# A nanobody against a mycobacterial cupin domain

The starting design was a nanobody (VHH) set against the Cupin 2 conserved barrel domain-containing protein from Mycobacterium, which it touched through all three CDRs and part of its framework. All structures and effects on binding described here were computed, and none was measured. Residues are numbered sequentially along each chain, not by an antibody scheme.

Target: MHFQPDDIPSLTPDHGSGGMRSIRAGATNMEIGYSWCRTPVDTGPFYKGLPDDTCPCDHYGYVKSGSFRVIYTDGSQELIEDGSVYFIPKGHHFIYDEACELIEFNPHDQLQQLMQHFNVELAKVAEEGDVDSYKPKR

Starting design: QVQLQESGGGLVQPGGSLRLSCAASGFTSTIRSERWYRQAPGEEREFVAFIKIRSGRINYADSVKGRFTISRDNGKNTLYLQMNSLKPEDTAVYFCVAVQNDGTISWGQGTQVTVSS

Backbone model:
């Protein structure tokens, strides 16, 4: 089986800043995903209310284009640029300083935990119009 | 540890040109890629261009394509940005950034570019 990105179900409303698409690989505990960001975004605020206010999902991925920064719970960070393969353990958030496209393979159970929370936070942003709180601050 | 120092900023009229330089020092053999970012007062930081050291692959933000040229002198560990056909919208502090093999990020202090008549 294979997927074109546009044929993968959307996990998030189409937002001008970016989005996530993901599909479970059969009955496995793995999801096949495509994520993108078009404008600068700090994802940190989306994780408020989760354990340690961080992402509960491990990410295995490949940067198709652009780059992103990973901020770890100890405050350390790294920049992961296009052409990189990566593993990012839970306990992080991302900062997008430029347009970025990611192919990710995520544990299904961990992604479900994230998406239940993430969709609540996206609905608050859309309803309140507070997109400025998600802009990178440097 | 990598240290970066930008130079070559200044005041220029619309349509003019400037060349920015960024000298790298310290553990420069670990640099995987170098980038230019810019930030105008009250604005978010914006990606401008990058170059990968080994492959020489280059990319530009759409707003600068055809006007700006990134290059690197590997022998001098110096990154350049040739900026042509400058516009008032290009007014910003320009930052040099180095990314090491492990993803470690080093930032320069920035150099001011002002495009005004």
């Amino acid at each position: 089986m294979h997927f074109q990105p546009d044929d993968i179900p959307s996990l998030t409303p189409d937002h001008g800043s970016g989005g996530m698409r993901s599909i479970r690989a059969g009955a496995t505990n793995m999801e096949i995903g495509y994520s993108w960001c078009r404008t600068p975004v700090d994802t940190g605020p989306f994780y408020k209310g989760l354990p340690d206010d961080t992402c509960p999902c491990d990410h295995y991925g490949y940067v198709k284009s652009g780059s992103f920064r990973v901020i770890y719970t100890d405050g350390s960070q790294e920049l992961i640029e296009d052409g990189s393969v990566y593993f990012i353990p839970k306990g992080h958030h991302f900062i997008y300083d430029e347009a970025c496209e990611l192919i990710e393979f995520n544990p299904h159970d961990q992604l479900q935990q994230l998406m239940q929370h993430f969709n609540v936070e996206l609905a608050k942003v859309a309803e309140e119009g507070d997109v400025d709180s998600y802009k990178p601050k440097r | 540890q990598v240290q970066l120092q930008e130079s070559g900023g200044g005041l220029v009229q619309p349509g003019g040109s400037l060349r920015l330089s960024c000298a790298a020092s310290g553990f420069t053999s670990t640099i995987r890629s170098e980038r230019w970012y810019r930030q105008a007062p009250g604005e978010e930081r914006e990606f401008v261009a990058f170059i990968k050291i080994r492959s020489g692959r280059i990319n530009y933000a759409d707003s600068v394509k055809g006007r700006f040229t990134i290059s690197r002198d590997n022998g001098k560990n110096t990154l350049y940005l040739q900026m042509n056909s400058l516009k008032p919208e290009d007014t910003a502090v320009y930052f040099c950034v180095a990314v090491q093999n492990d993803g470690t990020i080093s930032w320069g202090q920035g150099t001011q570019v002002t495009v005004s008549s």

The binder's Arg32, Arg35, Lys52 and Arg57 formed salt bridges within an acidic target patch of Glu81, Asp82 and Glu98, and its Ser33 hydrogen-bonded to Glu81. In CDR3, Val99 and Ile105 packed against the target's Leu79, while Gly103 made a backbone-to-backbone hydrogen bond with it. Framework residues 37, 44, 45, 47 and 107 extended the footprint toward the target's Pro40, Asp97, Lys135 and Arg138.

Each variant was made from, and compared with, the best design so far, called the incumbent. All mutations are in the binder.

1. K52Y, Q100N and N101S together underperformed in silico, and no reliable pose emerged. Lys52 in CDR2 had lain against the target's Glu81 and bonded to both the backbone and carboxylate of Asp82, whereas the two CDR3 residues had no stable contacts. Losing that positive charge was the likeliest cause, though it was not tested alone.

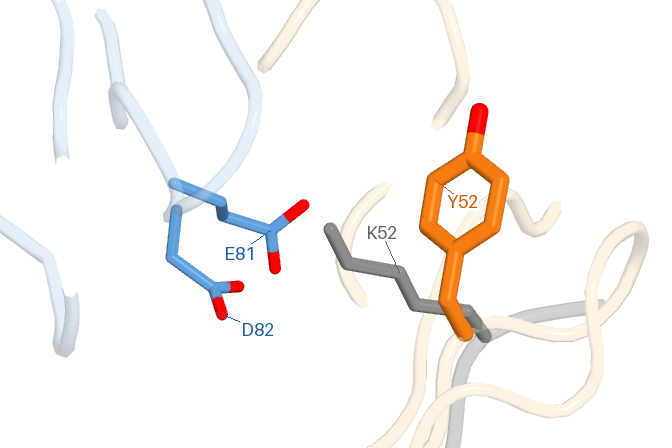
K52Y beside the target's Glu81 and Asp82, with the old side chain in gray, the new one in orange and target residues in blue. Here and below, any dashes link polar atoms that lie close in one sampled model; the text goes by what most predictions agree on, which may be fewer bonds.

2. With F50A and N101R, the modelled interface improved, and this variant became the incumbent. Phe50 in CDR2 had only grazed the target's Asp82, and neither Ala50 nor Arg101 held a lasting contact. Packing against the target's Glu81 passed from Arg32 and Lys52 to Val99. Removing a bulky ring may have let the surfaces settle, but the contacts offered no clear explanation.

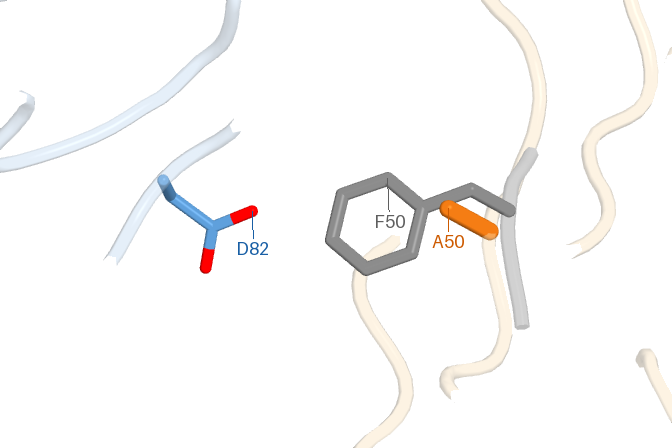
F50A near the target's Asp82.

3. I105M scored above the incumbent and was carried forward. Like isoleucine, methionine at this CDR3 position packed against the target's Arg69 and Leu79, and its flexible, unbranched chain may have fitted them better. Elsewhere, Arg35 gained packing on Leu79, Tyr37 lost its hydrogen bond to Glu98, and Val99 left Glu81.

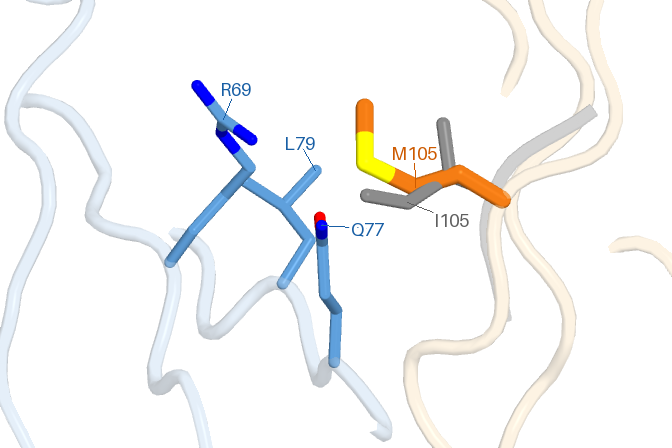
I105M with the target's Arg69, Gln77 and Leu79.

4. R32W lowered predicted affinity. Arg32 in CDR1 had formed a salt bridge with the target's Glu81 and a hydrogen bond to the backbone of Leu79. Tryptophan merely brushed Glu81, so its large neutral ring apparently offered little in exchange.

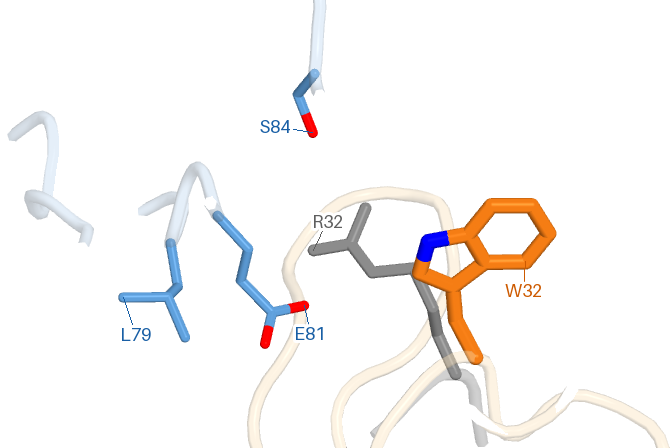
R32W with the target's Leu79, Glu81 and Ser84.

5. S33Y with V99A was strongly disfavored by the calculation, which could not place the binder with confidence. Ser33 in CDR1 had hydrogen-bonded to the target's Glu81, and Val99 in CDR3 had covered Leu79. An ill-fitting ring, reduced hydrophobic packing or both could have been responsible.

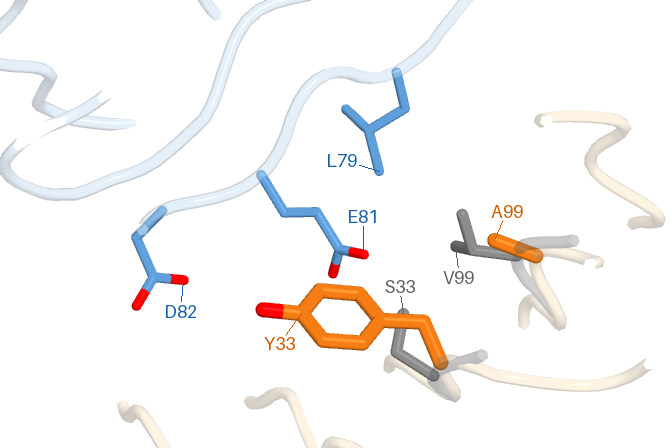
S33Y and V99A laid onto the earlier design's pose, with the target's Leu79, Glu81 and Asp82.

6. R57Y scored below the incumbent. The salt bridge from this CDR2 arginine to the target's Asp82 gave way to a glancing tyrosine contact, suggesting that the carboxylate needed a well-placed polar partner.

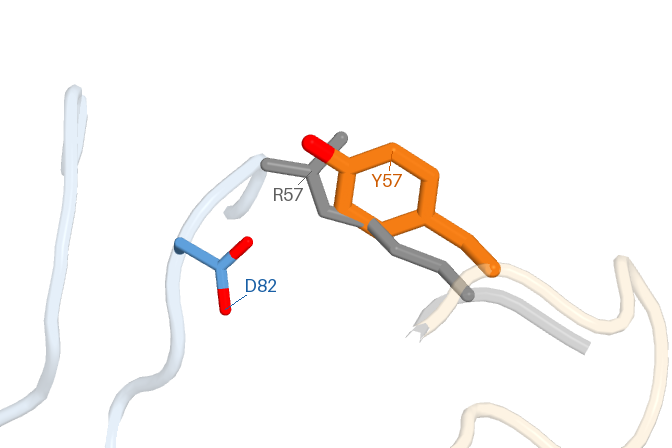
R57Y beside the target's Asp82.

7. R101N left predicted affinity essentially unchanged, and Arg101 was retained. Neither residue engaged the target consistently from this CDR3 position. Since the mutation undid half of variant 2 at no evident cost, F50A was probably the source of that earlier gain.

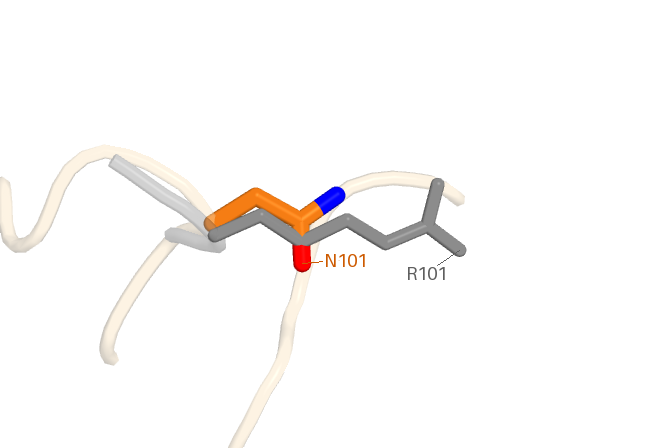
R101N, with no target residue close enough to be drawn.

8. Under R32L, the modelled interface deteriorated. Leucine kept neither of the arginine's bonds to the target's Glu81 and Leu79, and renewed packing of Val99 on Glu81 did not compensate. Two hydrophobic replacements had now fared worse here, pointing to a need for charge or hydrogen bonding in this pose.

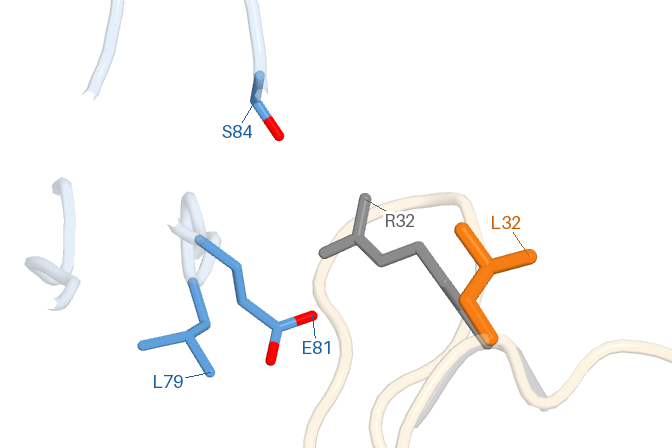
R32L with the target's Leu79, Glu81 and Ser84.

9. R35G made predicted affinity fall sharply and left the pose uncertain. From CDR1, Arg35 had bridged the target's Glu81 and Glu98, hydrogen-bonded to Ser67 and packed on Leu79. Glycine has no side chain to do any of this, and probably left the acidic patch without a central counter-charge.

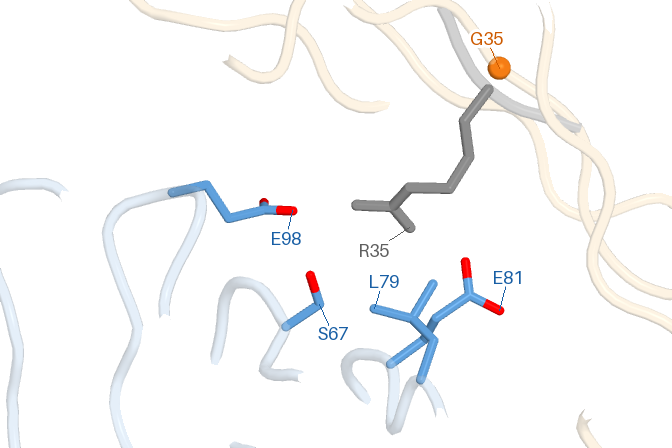
R35G laid onto the earlier design's pose, with the target's Ser67, Leu79, Glu81 and Glu98.

10. G103L scored far below the incumbent and yielded no dependable pose. Gly103 had paired its backbone with that of the target's Leu79, a strand residue. Such a close approach may have left no room for a side chain, or required a CDR3 conformation that glycine adopts most easily.

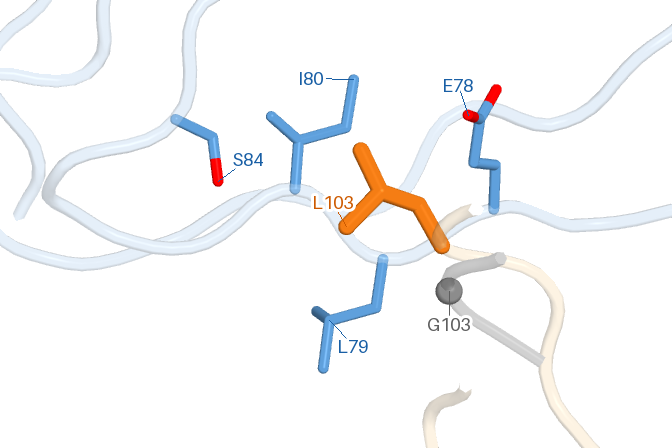
G103L with the target's Glu78, Leu79, Ile80 and Ser84.

11. N59E, D102Y and G103I together underperformed by a wide margin in silico, without a trustworthy pose. Asn59 in CDR2 and Asp102 in CDR3 had only skimmed the target's Asp82 and Glu78, respectively. Replacing Gly103 might have been enough, although a new negative charge near Asp82 could also have hurt.

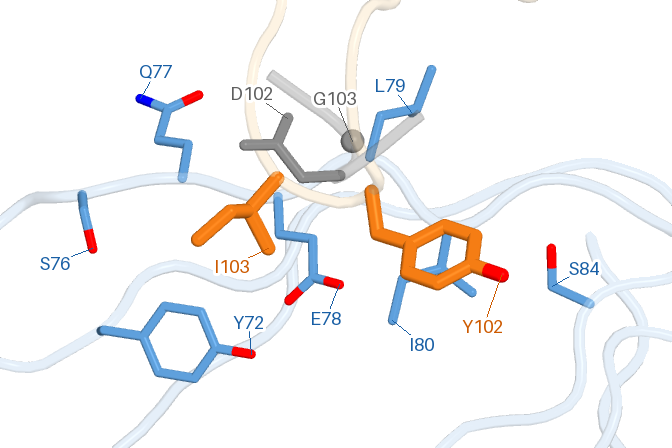
D102Y and G103I laid onto the earlier design's pose, with target residues including Gln77, Glu78 and Leu79.

12. R32G with R57W caused a steep drop in predicted affinity, and the binder's placement became unclear. The pair removed the arginines that had formed salt bridges with the target's Glu81 and Asp82. Other substitutions at each position had been costly alone, so the losses plausibly compounded.

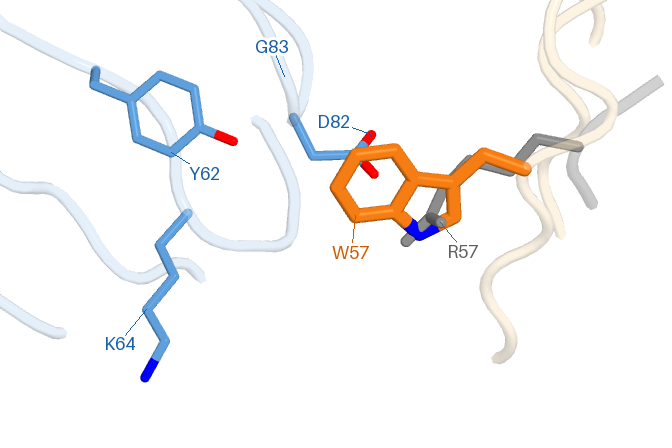
R57W with the target's Tyr62, Lys64, Asp82 and Gly83.

13. G103S was heavily disfavored by the calculation. Serine packed on the target's Glu78, but the backbone hydrogen bond to Leu79 disappeared, as did the packing of Met105 on Arg69. Even a small side chain thus seemed to dislodge CDR3, consistent with the leucine and isoleucine variants.

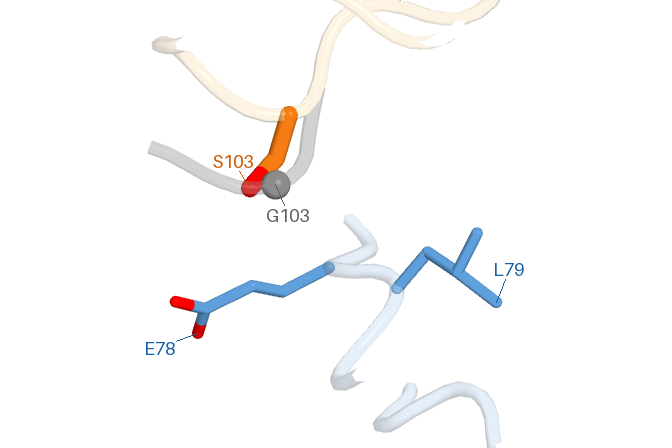
G103S with the target's Glu78 and Leu79.

14. With R35Y and R57Y, the modelled interface deteriorated severely and no convincing pose remained. Neutral rings replaced the arginines that had paired with the target's Glu81, Glu98 and Asp82. R57Y alone had cost less, which implicated the loss of Arg35 as well.

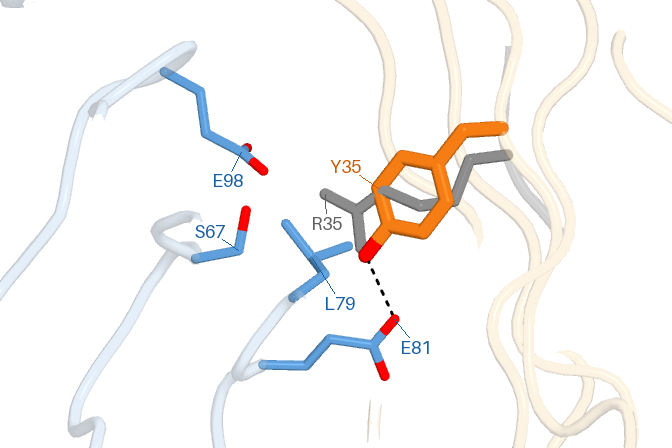
R35Y with the target's Ser67, Leu79, Glu81 and Glu98.

15. S33R raised predicted affinity and gave a new incumbent, in a shifted pose. Where serine had only hydrogen-bonded to the target's Glu81, arginine formed salt bridges with Glu81, Asp82 and Glu98, bonded to the Gly66 backbone and packed on Ser67. Its reach and charge appeared to suit the middle of the acidic patch. Arg35 gave up Glu81 and Leu79 to pack on Glu98, and Lys52 lost its salt bridge to Asp82. In the framework, Tyr37 gained a hydrogen bond to the target's Asp97 backbone, and Phe47 packed on Ala99.

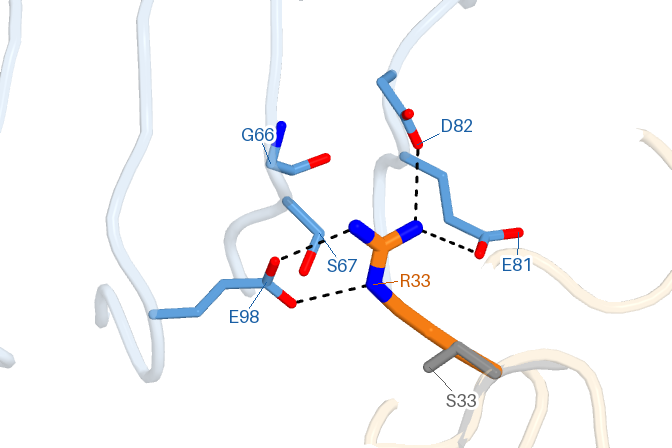
S33R with the target's Gly66, Ser67, Glu81, Asp82 and Glu98, the old binder laid onto the new pose.

16. I53V, R57N and I58T, all in CDR2, outperformed the incumbent in silico and were kept. In the shifted pose, Arg57 had merely rested against the target's Asp82, whereas Asn57 hydrogen-bonded to it. Positions 53 and 58 had no persistent contacts before or after, and Phe47 gained packing on the target's Pro40. The new hydrogen bond was a plausible contributor, but no mutation was isolated.

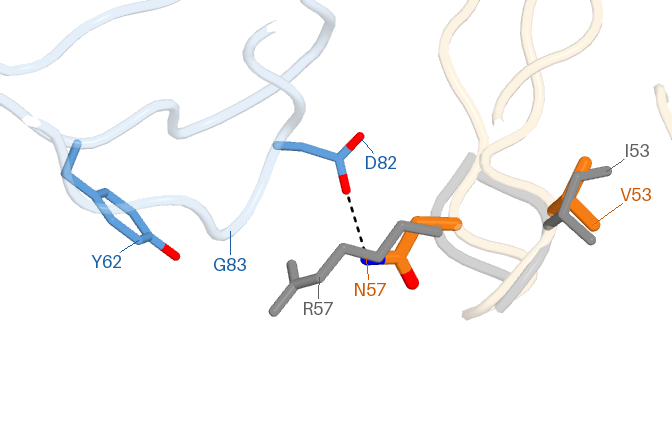
R57N and I53V with the target's Tyr62, Asp82 and Gly83.

Variant 16 was the best design overall. It carried S33R, F50A, I53V, R57N, I58T, N101R and I105M, had a confidently predicted interface, and scored far above the start.

Final design: QVQLQESGGGLVQPGGSLRLSCAASGFTSTIRRERWYRQAPGEEREFVAAIKVRSGNTNYADSVKGRFTISRDNGKNTLYLQMNSLKPEDTAVYFCVAVQRDGTMSWGQGTQVTVSS

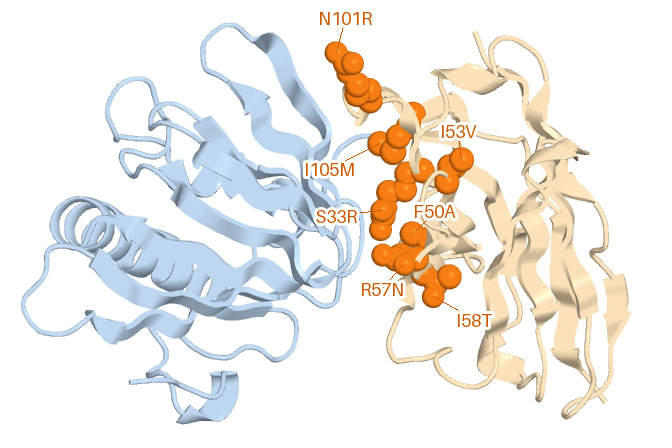
The whole final complex, with the target in pale blue, the binder in pale orange and side chains that differ from the start as orange spheres.

Above all, the predictions favored positive charge facing the target's Glu81, Asp82 and Glu98. In the final model, arginines at binder positions 33 and 35 supplied it, supported by Lys52 and by hydrogen bonds from Asn57 to Asp82 and Asn59 to Glu98. Alanine appeared preferable to phenylalanine at nearby position 50.

The favored designs also paired the CDR3 backbone with the target's Leu79 and covered its side chain with the hydrophobic Val99. The pairing ran through Gly103 in the earlier pose and Arg101 in the final one. Arg32, Gly103 and Met105 mattered before the shift but were not among the final contacts, so their preferences may depend on the pose. From the framework, Tyr37 bonded to the target's Asp97 backbone, Phe47 packed on Pro40, Glu98 and Ala99, and Trp107 lay against Arg138.

The calculations argued against removing Arg35, placing aromatic or aliphatic side chains where polar ones engaged the acidic patch, and adding any side chain at position 103 while its backbone was paired with Leu79.